Client: The target is a ParE-like toxin domain-containing protein from Cellvibrionales, possibly just one domain of it. The site spans its N-terminus, a helical face and a nearby stretch of strand and loop.

The target sequence is MISLQQVLSKCPHQVPDCHIQRAMELHQQLTEGASFNRLGGKRIKQSPHIIRFKIGRGWRLLYREHGPHLVPYCLIARQCFDTTIKRR

My starting nanobody is QVQLVESGGGLAKPGGSLRLSCVATGTGGRLLIMGWYRQAPGKDRELVAEINRRRYTNYADSVKGRFTISRDDAKNAVYLQMSDLKSEDTAVYYCNIEAYSRRGGRYNLYNYWGQGTRVTVSS

Predicted starting complex, target first:
């Protein structure tokens, strides 16, 4: 599985520090058992085992469900997310 | 300064058991996700088992029902009870520990790896 640090490092130059801090806060709360719904996460309709969190207006942090707990999956920029959603 | 001390590896017969232990010192913080990974010669490192603070677990399909992960937060330790060992379980096993601290309102997240402990299953 991929760590949150590995997920964050894949976009190190384009993520403001305050968003990195928010991602770490979310991760800590999730690993201590907080509900993703209470933290603003939502299931993606097309991939119901993927939970998406908004990080500021420009980024999306995705987690994957592995049994009863969430594992970091990727951090993507909003413009890349929109492109992926509107497949050609 | 941060040390992960792994123990419990070695040689086992097929069908046998081993118990791996990993004790973290000097982490300076709260331990979140703890787990075990393995790497066999010529293969990629793969997750074996991981456990969070609520004791939720995730196991590789190849070890489900045979291996059990547990943690002891008072000792900053994670354990892997390995039962019904098979030759396919032969690998170097690595402890991985995620630690969290908060200083001056800033979150710090760290990942530590052990040096590895060898497990060999052969007749």
């Amino acid at each position: 599985m991929i760590s949150l640090q590995q997920v964050l490092s894949k976009c190190p130059h384009q993520v403001p520090d305050c968003h990195i801090q928010r991602a770490m806060e979310l991760h800590q709360q999730l690993t201590e058992g907080a509900s993703f719904n209470r933290l603003g996460g939502k299931r993606i309709k097309q991939s119901p085992h993927i939970i998406r969190f908004k990080i500021g207006r420009g980024w999306r942090l995705l987690y994957r469900e592995h049994g009863p707990h969430l594992v970091p999956y990727c951090l993507i920029a909003r413009q890349c997310f929109d492109t992926t959603i509107k497949r050609r | 300064q941060v040390q992960l001390v792994e123990s419990g590896g070695g040689l086992a017969k097929p069908g046998g058991s081993l118990r791996l232990s990993c004790v973290a010192t000097g982490t300076g913080g709260r331990l979140l996700i703890m787990g075990w990974y393995r790497q066999a010669p010529g293969k990629d490192r793969e997750l074996v088992a991981e456990i969070n603070r609520r004791r939720y677990t995730n196991y590789a399909d190849s070890v489900k029902g045979r291996f059990t992960i547990s943690r002891d937060d008072a000792k900053n330790a994670v354990y892997l009870q390995m039962s019904d060992l098979k030759s396919e379980d032969t690998a170097v096993y690595y402890c991985n520990i995620e630690a969290y601290s908060r200083r001056g309102g800033r979150y710090n997240l760290y990942n530590y790896w052990g040096q590895g402990t060898r497990v060999t299953v052969s007749s």

Consultant: All structures and effects here come from computation, not experiment. Numbering is sequential along each chain, with no antibody scheme, and every mutation is in the binder.

Client: What do arginine 106 to histidine and tyrosine 107 to tryptophan do?

Consultant: They are strongly disfavored by the calculation. In the starting CDR3, Arg106 forms a salt bridge with target Asp17, while Tyr107 lies against target Gln21, Met24 and Glu25. Mostly neutral histidine probably forfeits that bridge, but no reliable complex emerges to show it.

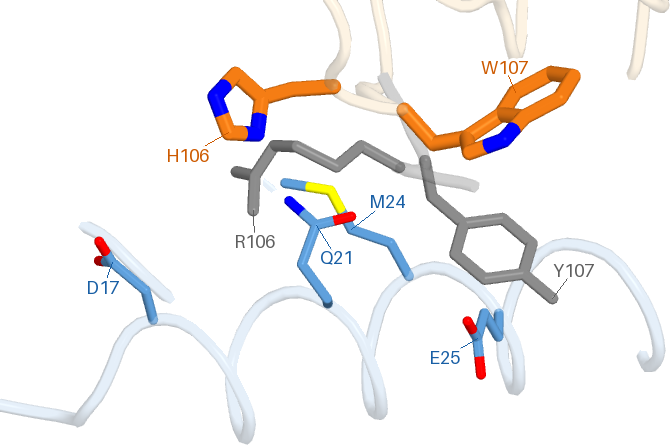
Mutations at 106 and 107, with old side chains gray, new ones orange, and target Asp17, Gln21, Met24 and Glu25 blue. Only one of the repeated predictions is pictured each time, with dashes for its possible hydrogen bonds; a bond that most other predictions lack is treated as absent in the text.

Client: And isoleucine 33 to valine with glutamate 50 to lysine?

Consultant: That pair is predicted to be very harmful, and the binder's placement becomes uncertain. Ile33 in CDR1 originally touches target Thr31, and Glu50 in CDR2 hydrogen-bonds to target His69. Lysine reverses the charge and cannot accept a hydrogen bond, a plausible cause.

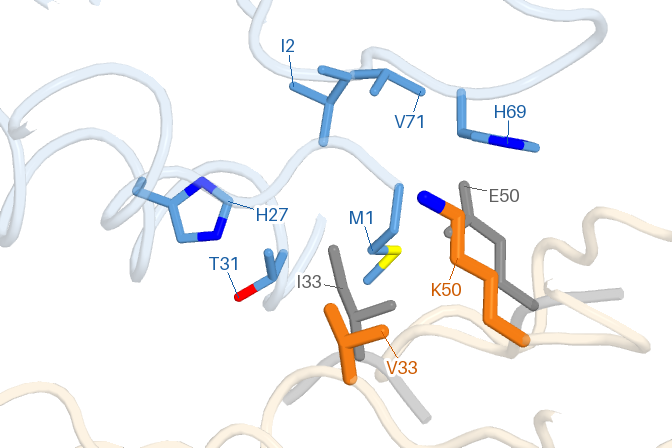
Mutations at 33 and 50, near target Met1, Thr31 and His69.

Client: What about isoleucine 33 to valine with tyrosine 107 to serine?

Consultant: The calculation favors this design, which becomes the running best. Val33 still touches target Thr31, and Ser107 keeps the backbone hydrogen bond to target Gln21 while losing Glu25. Binder Arg53 gains a salt bridge to target Glu32, perhaps compensating.

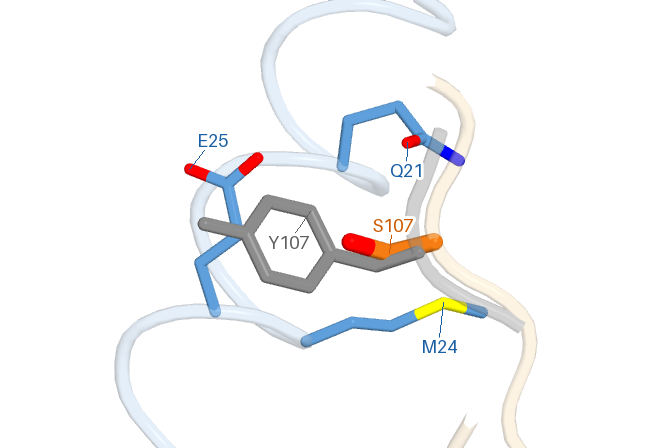
Tyrosine 107 to serine, beside target Gln21, Met24 and Glu25.

Client: Next, arginine 30 to leucine, leucine 109 to methionine and asparagine 111 to histidine?

Consultant: These are heavily disfavored, with no dependable structure. Leucine cannot reproduce the salt bridge from CDR1's Arg30 to target Glu32. In CDR3, Leu109's fit against target Leu4, Met24 and His27, and Asn111's backbone bond to target Gln5, may also suffer.

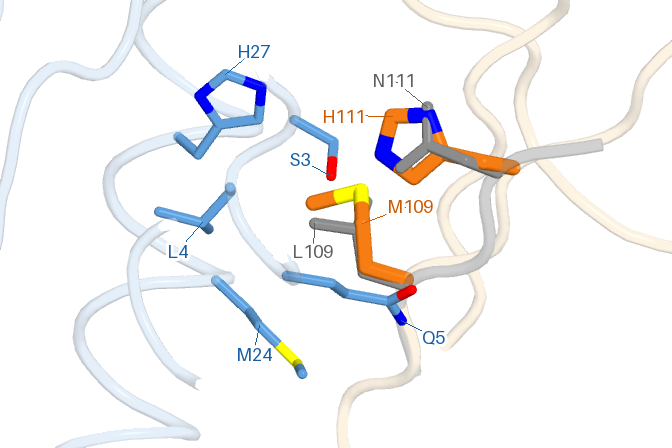
Mutations at 109 and 111, near target Leu4, Gln5, Met24 and His27.

Client: How about threonine 57 to lysine with asparagine 111 to aspartate?

Consultant: They are predicted to do great harm, leaving the arrangement unresolved. Thr57 in CDR2 only grazes target His66 and His69, and Asn111 bonds to target Gln5 through backbone, which aspartate retains. Both mutations add charge, but these contacts don't explain the result.

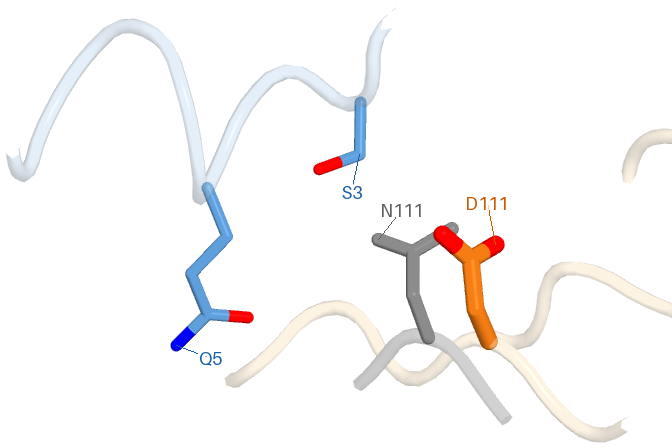
Asparagine 111 to aspartate, beside target Ser3 and Gln5.

Client: And tyrosine 56 to histidine, tyrosine 100 to isoleucine and asparagine 111 to leucine?

Consultant: The calculation strongly disfavors them and cannot place the binder reliably. Tyr56 in CDR2 covers target Pro68 and His69, and Tyr100 in CDR3 covers target Met24 and Gln28. Shrinking both may cost packing, though Leu111 could share the blame.

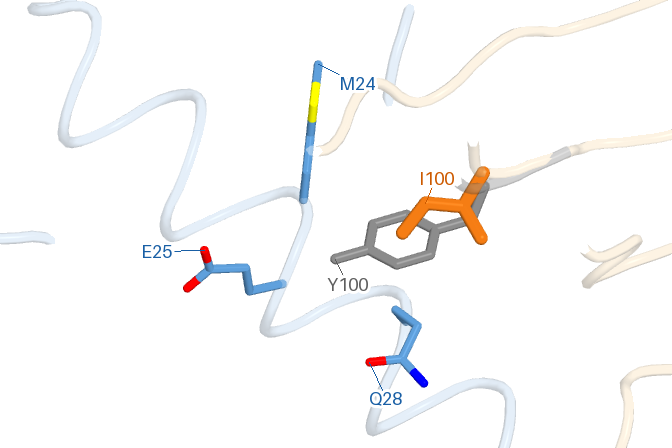
Tyrosine 100 to isoleucine, overlaid on the earlier pose, with target Met24, Glu25 and Gln28.

Client: What of asparagine 58 to leucine with asparagine 111 to tyrosine?

Consultant: This pair is predicted to be helpful and joins the running best. Leu58 in CDR2 keeps touching target His66. Tyr111 trades a backbone bond to target Gln5 for packing against Met1, Ser3 and Gln5, plus a hydrogen bond to Leu4's backbone. Framework Tyr37 also bonds to target Met1's backbone, so fuller enclosure of the N-terminus may be the benefit.

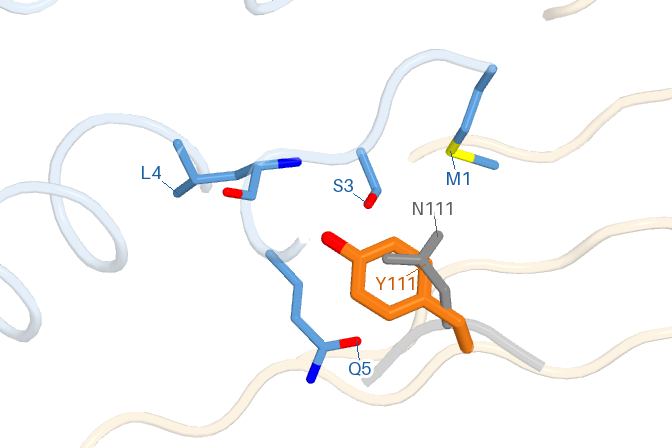
Asparagine 111 to tyrosine, with target Met1, Ser3, Leu4 and Gln5.

Client: Then valine 33 to histidine and leucine 58 to valine?

Consultant: Together they are strongly disfavored. His33 still meets target Met1 and Thr31, and Val58 touches target His66 and now His69. However, binder Tyr37 loses its packing against Met1, and binder Asn52 its hydrogen bond to His69. The bulkier, polar histidine may unsettle its neighbors.

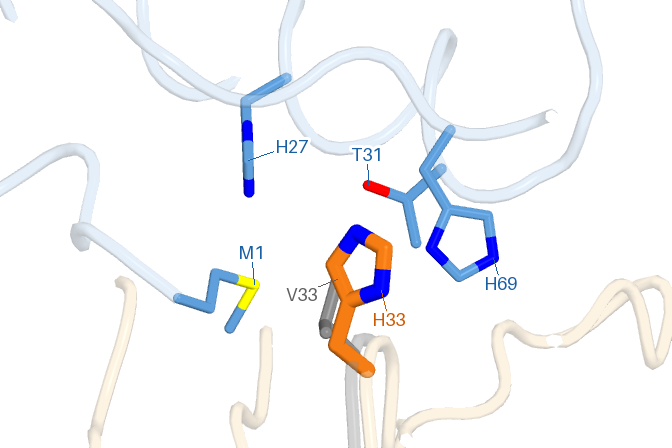
Valine 33 to histidine, among target Met1, His27, Thr31 and His69.

Client: What about glutamate 50 to serine with arginine 106 to valine?

Consultant: That design is predicted to be harmful. Ser50 still hydrogen-bonds to target His69 but no longer packs against it or Met1, and Val106 loses the salt bridge to target Asp17. Either position may need its original reach and charge.

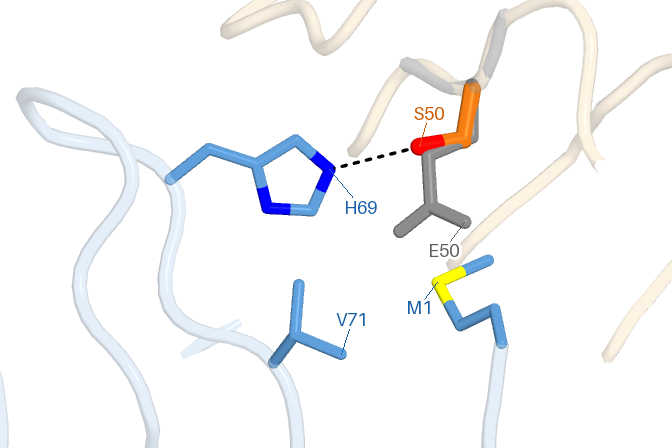
Glutamate 50 to serine, near target Met1, His69 and Val71.

Client: And arginine 53 to lysine, arginine 102 to lysine and leucine 109 to proline?

Consultant: They are sharply disfavored, yielding no trustworthy complex. Lysines could preserve the salt bridges from CDR2's Arg53 to target Glu32 and CDR3's Arg102 to target Glu25. Proline is my likelier suspect, since it constrains the backbone and removes leucine's reach toward target Leu4, Met24 and His27.

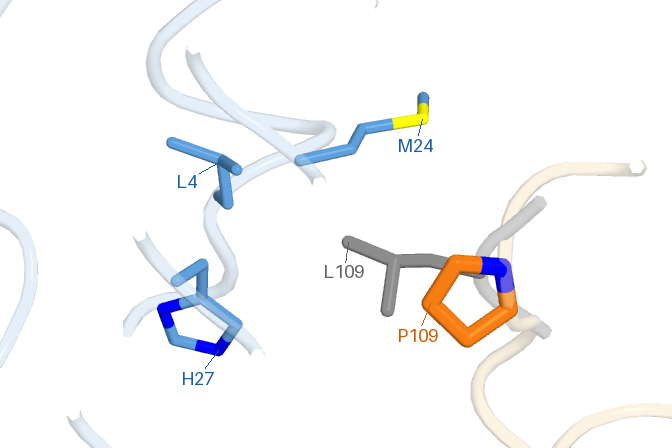
Leucine 109 to proline, overlaid on the earlier pose, with target Leu4, Met24 and His27.

Client: How do arginine 53 to proline and tyrosine 111 to tryptophan fare?

Consultant: The prediction is that they are very harmful. Pro53, lacking charge and an amide hydrogen, loses the salt bridge to target Glu32 and the backbone bond to Thr31. Trp111 touches target Leu4 and Gln5 but gives up Met1, Ser3 and the hydrogen bond to Leu4.

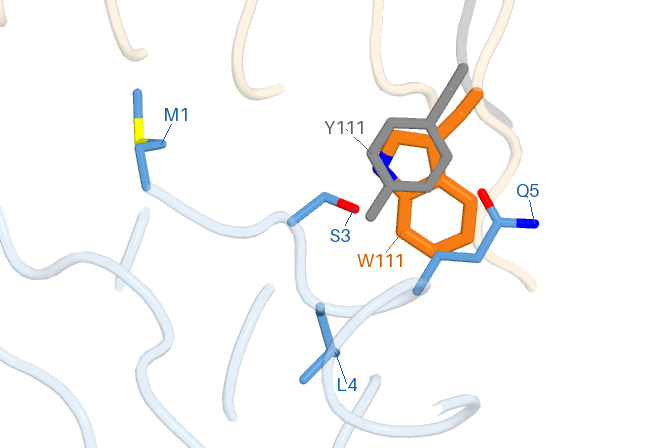
Tyrosine 111 to tryptophan, with target Met1, Ser3, Leu4 and Gln5.

Client: And glutamate 50 to glycine with glycine 105 to serine?

Consultant: The calculation disfavors them by a wide margin. Position 105 in CDR3 merely brushes target Gln21 either way. Gly50 loses glutamate's contacts with target Met1 and His69, and binder Tyr37 also releases Met1, suggesting that Glu50 helps organize this corner.

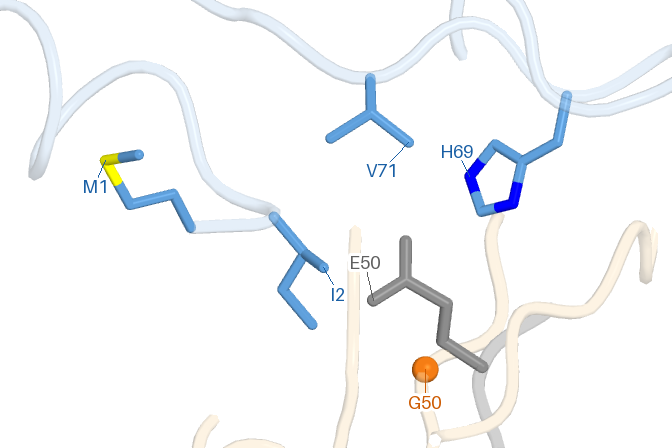
Glutamate 50 to glycine, near target Met1, Ile2 and His69.

Client: What about leucine 32 to asparagine, arginine 53 to glutamate and tyrosine 100 to phenylalanine?

Consultant: These are predicted to be severely harmful, and their contacts cannot be assigned. In the running best, CDR1's Leu32 and CDR3's Tyr100 both rest against target Gln28. Asparagine may pack there less well, and Glu53 probably repels target Glu32, arginine's partner.

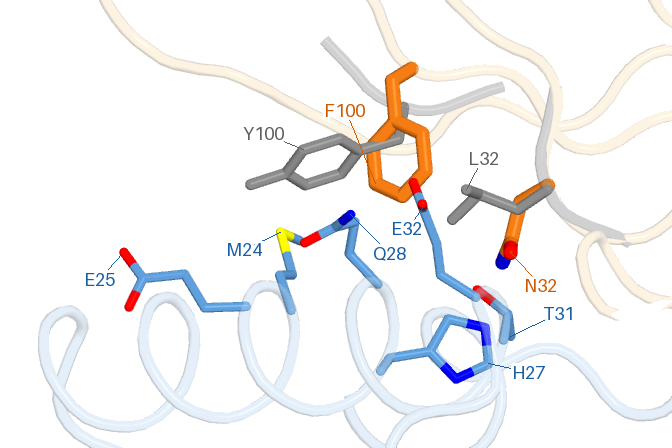
Mutations at 32 and 100, overlaid on the earlier pose, near target Met24, Gln28 and Glu32.

Client: Next, threonine 57 to tyrosine, tyrosine 100 to isoleucine and serine 107 to tyrosine?

Consultant: This design is favored and becomes the running best. Ile100 keeps target Gln28 and adds Met24, the restored Tyr107 spreads over target Gln21, Met24 and Glu25, and Tyr57 stays peripheral. Better burial of the methionine may outweigh the salt bridges lost by binder Arg53 and Arg102, though no mutation is isolated.

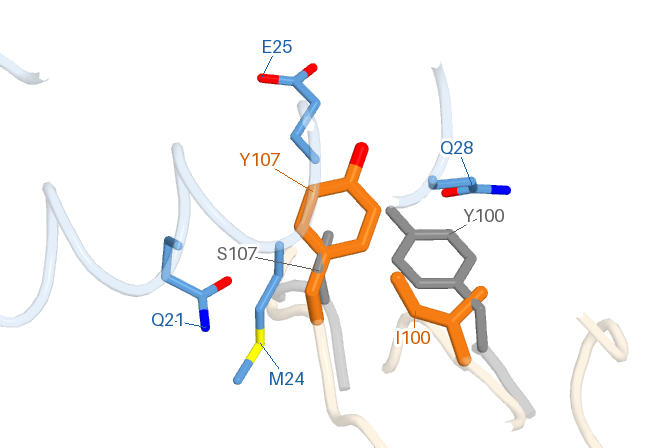
Mutations at 100 and 107, with target Gln21, Met24, Glu25 and Gln28.

Client: And glutamate 98 to asparagine with arginine 106 to serine?

Consultant: They are strongly disfavored, without a credible docked structure. Glu98 in CDR3 touches target Met1 and hydrogen-bonds to His27, while Arg106 pairs with target Asp17. Shorter, neutral replacements probably fall short of those partners.

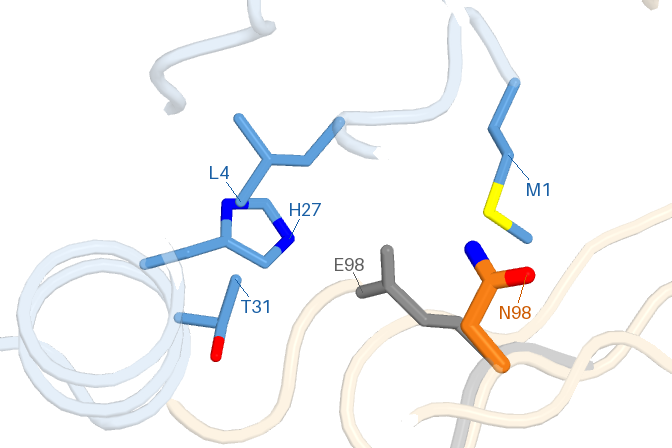
Glutamate 98 to asparagine, overlaid on the earlier pose, near target Met1 and His27.

Client: How about valine 33 to leucine with tyrosine 111 to tryptophan?

Consultant: The pair is predicted to be harmful. Leu33 keeps target Thr31 but loses Met1, and Trp111 retains only target Ser3. Binder Leu47 and Leu58 pick up Met1 instead, suggesting that the larger side chains shift how the N-terminus sits.

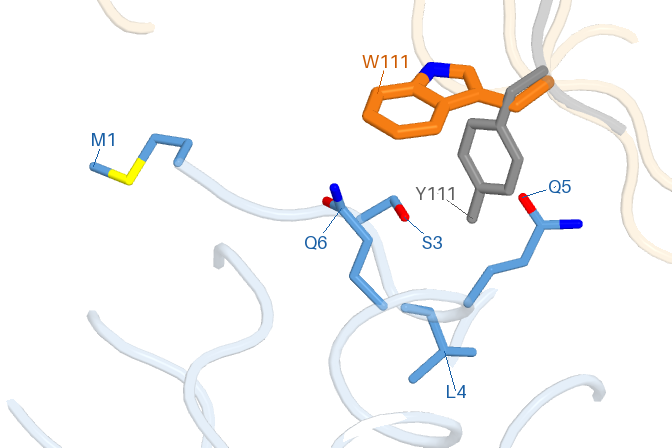
Tyrosine 111 to tryptophan, near target Met1, Ser3, Leu4 and Gln5.

Client: What of arginine 54 to lysine with tyrosine 111 to asparagine?

Consultant: They are predicted to be harmless but no real gain, so the running best stands. Lys54 in CDR2 touches target Gly33 as arginine does. Asn111 gives up the ring's contacts, but it and the binder's Leu109 backbone hydrogen-bond to target Gln5, apparently a comparable arrangement.

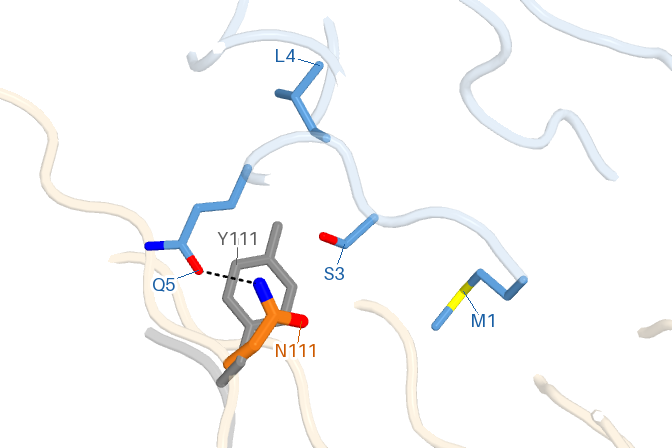
Tyrosine 111 to asparagine, with target Met1, Ser3, Leu4 and Gln5.

Client: And tyrosine 57 to lysine with tyrosine 107 to histidine?

Consultant: The calculation disfavors this design. Lys57 remains marginal, while His107 loses packing against target Gln21 but gains a hydrogen bond to Glu25. Binder Val33, Asn96 and Glu98 all lose target Met1, which may matter, although the local contacts don't explain why it happens.

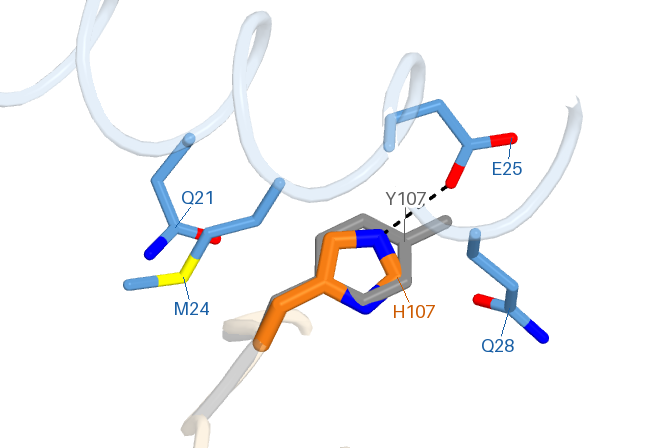
Tyrosine 107 to histidine, beside target Gln21, Met24 and Glu25.

Client: What about leucine 32 to serine with tyrosine 107 to asparagine?

Consultant: These are predicted to be very harmful, with no convincing placement. Leu32 and Tyr107 cover the target helix at Gln21, Met24, Glu25 and Gln28, and small polar residues probably leave it exposed. Since serine is tolerated at 107 earlier, losing Leu32 may matter more.

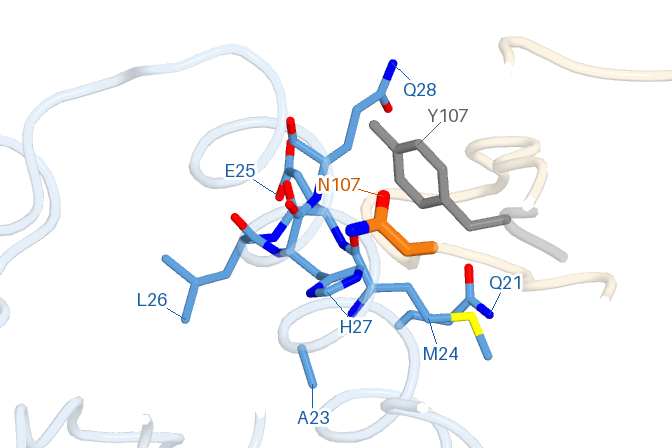
Tyrosine 107 to asparagine, overlaid on the earlier pose, near target Gln21, Met24 and Glu25.

Client: Which design is best overall?

Consultant: The one carrying Val33, Tyr57, Leu58, Ile100 and Tyr111, with the original Tyr107 restored. The calculation strongly favors it over the start, and its interface is confidently predicted.

Its sequence is QVQLVESGGGLAKPGGSLRLSCVATGTGGRLLVMGWYRQAPGKDRELVAEINRRRYYLYADSVKGRFTISRDDAKNAVYLQMSDLKSEDTAVYYCNIEAISRRGGRYNLYYYWGQGTRVTVSS

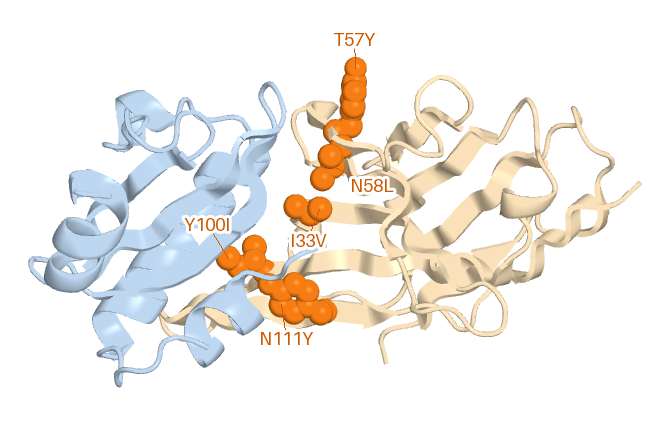
The whole complex, target pale blue and binder pale orange, with side chains that differ from the start as orange spheres.

Client: So what does this target want from a binder?

Consultant: The predictions favor nonpolar or aromatic cover along the target helix from binder Leu32, Ile100, Tyr107 and Leu109. Around target Met1 they favor compact Val33 alongside Tyr37, with tyrosine or asparagine at 111 for hydrogen bonding. Binder Tyr56 and Leu58 cover the target's His66 to His69 stretch.

They also favor keeping the binder's Glu50 and Glu98 facing target His69 and His27, its Arg106 facing Asp17, and its Arg30 and Arg53 near Glu32. They argue against shortening those glutamates, reversing charge at 50 or 53, proline at 53 or 109, histidine or leucine at 33, small polar residues at 32 and tryptophan at 111. Because every design combines mutations, each preference remains an inference.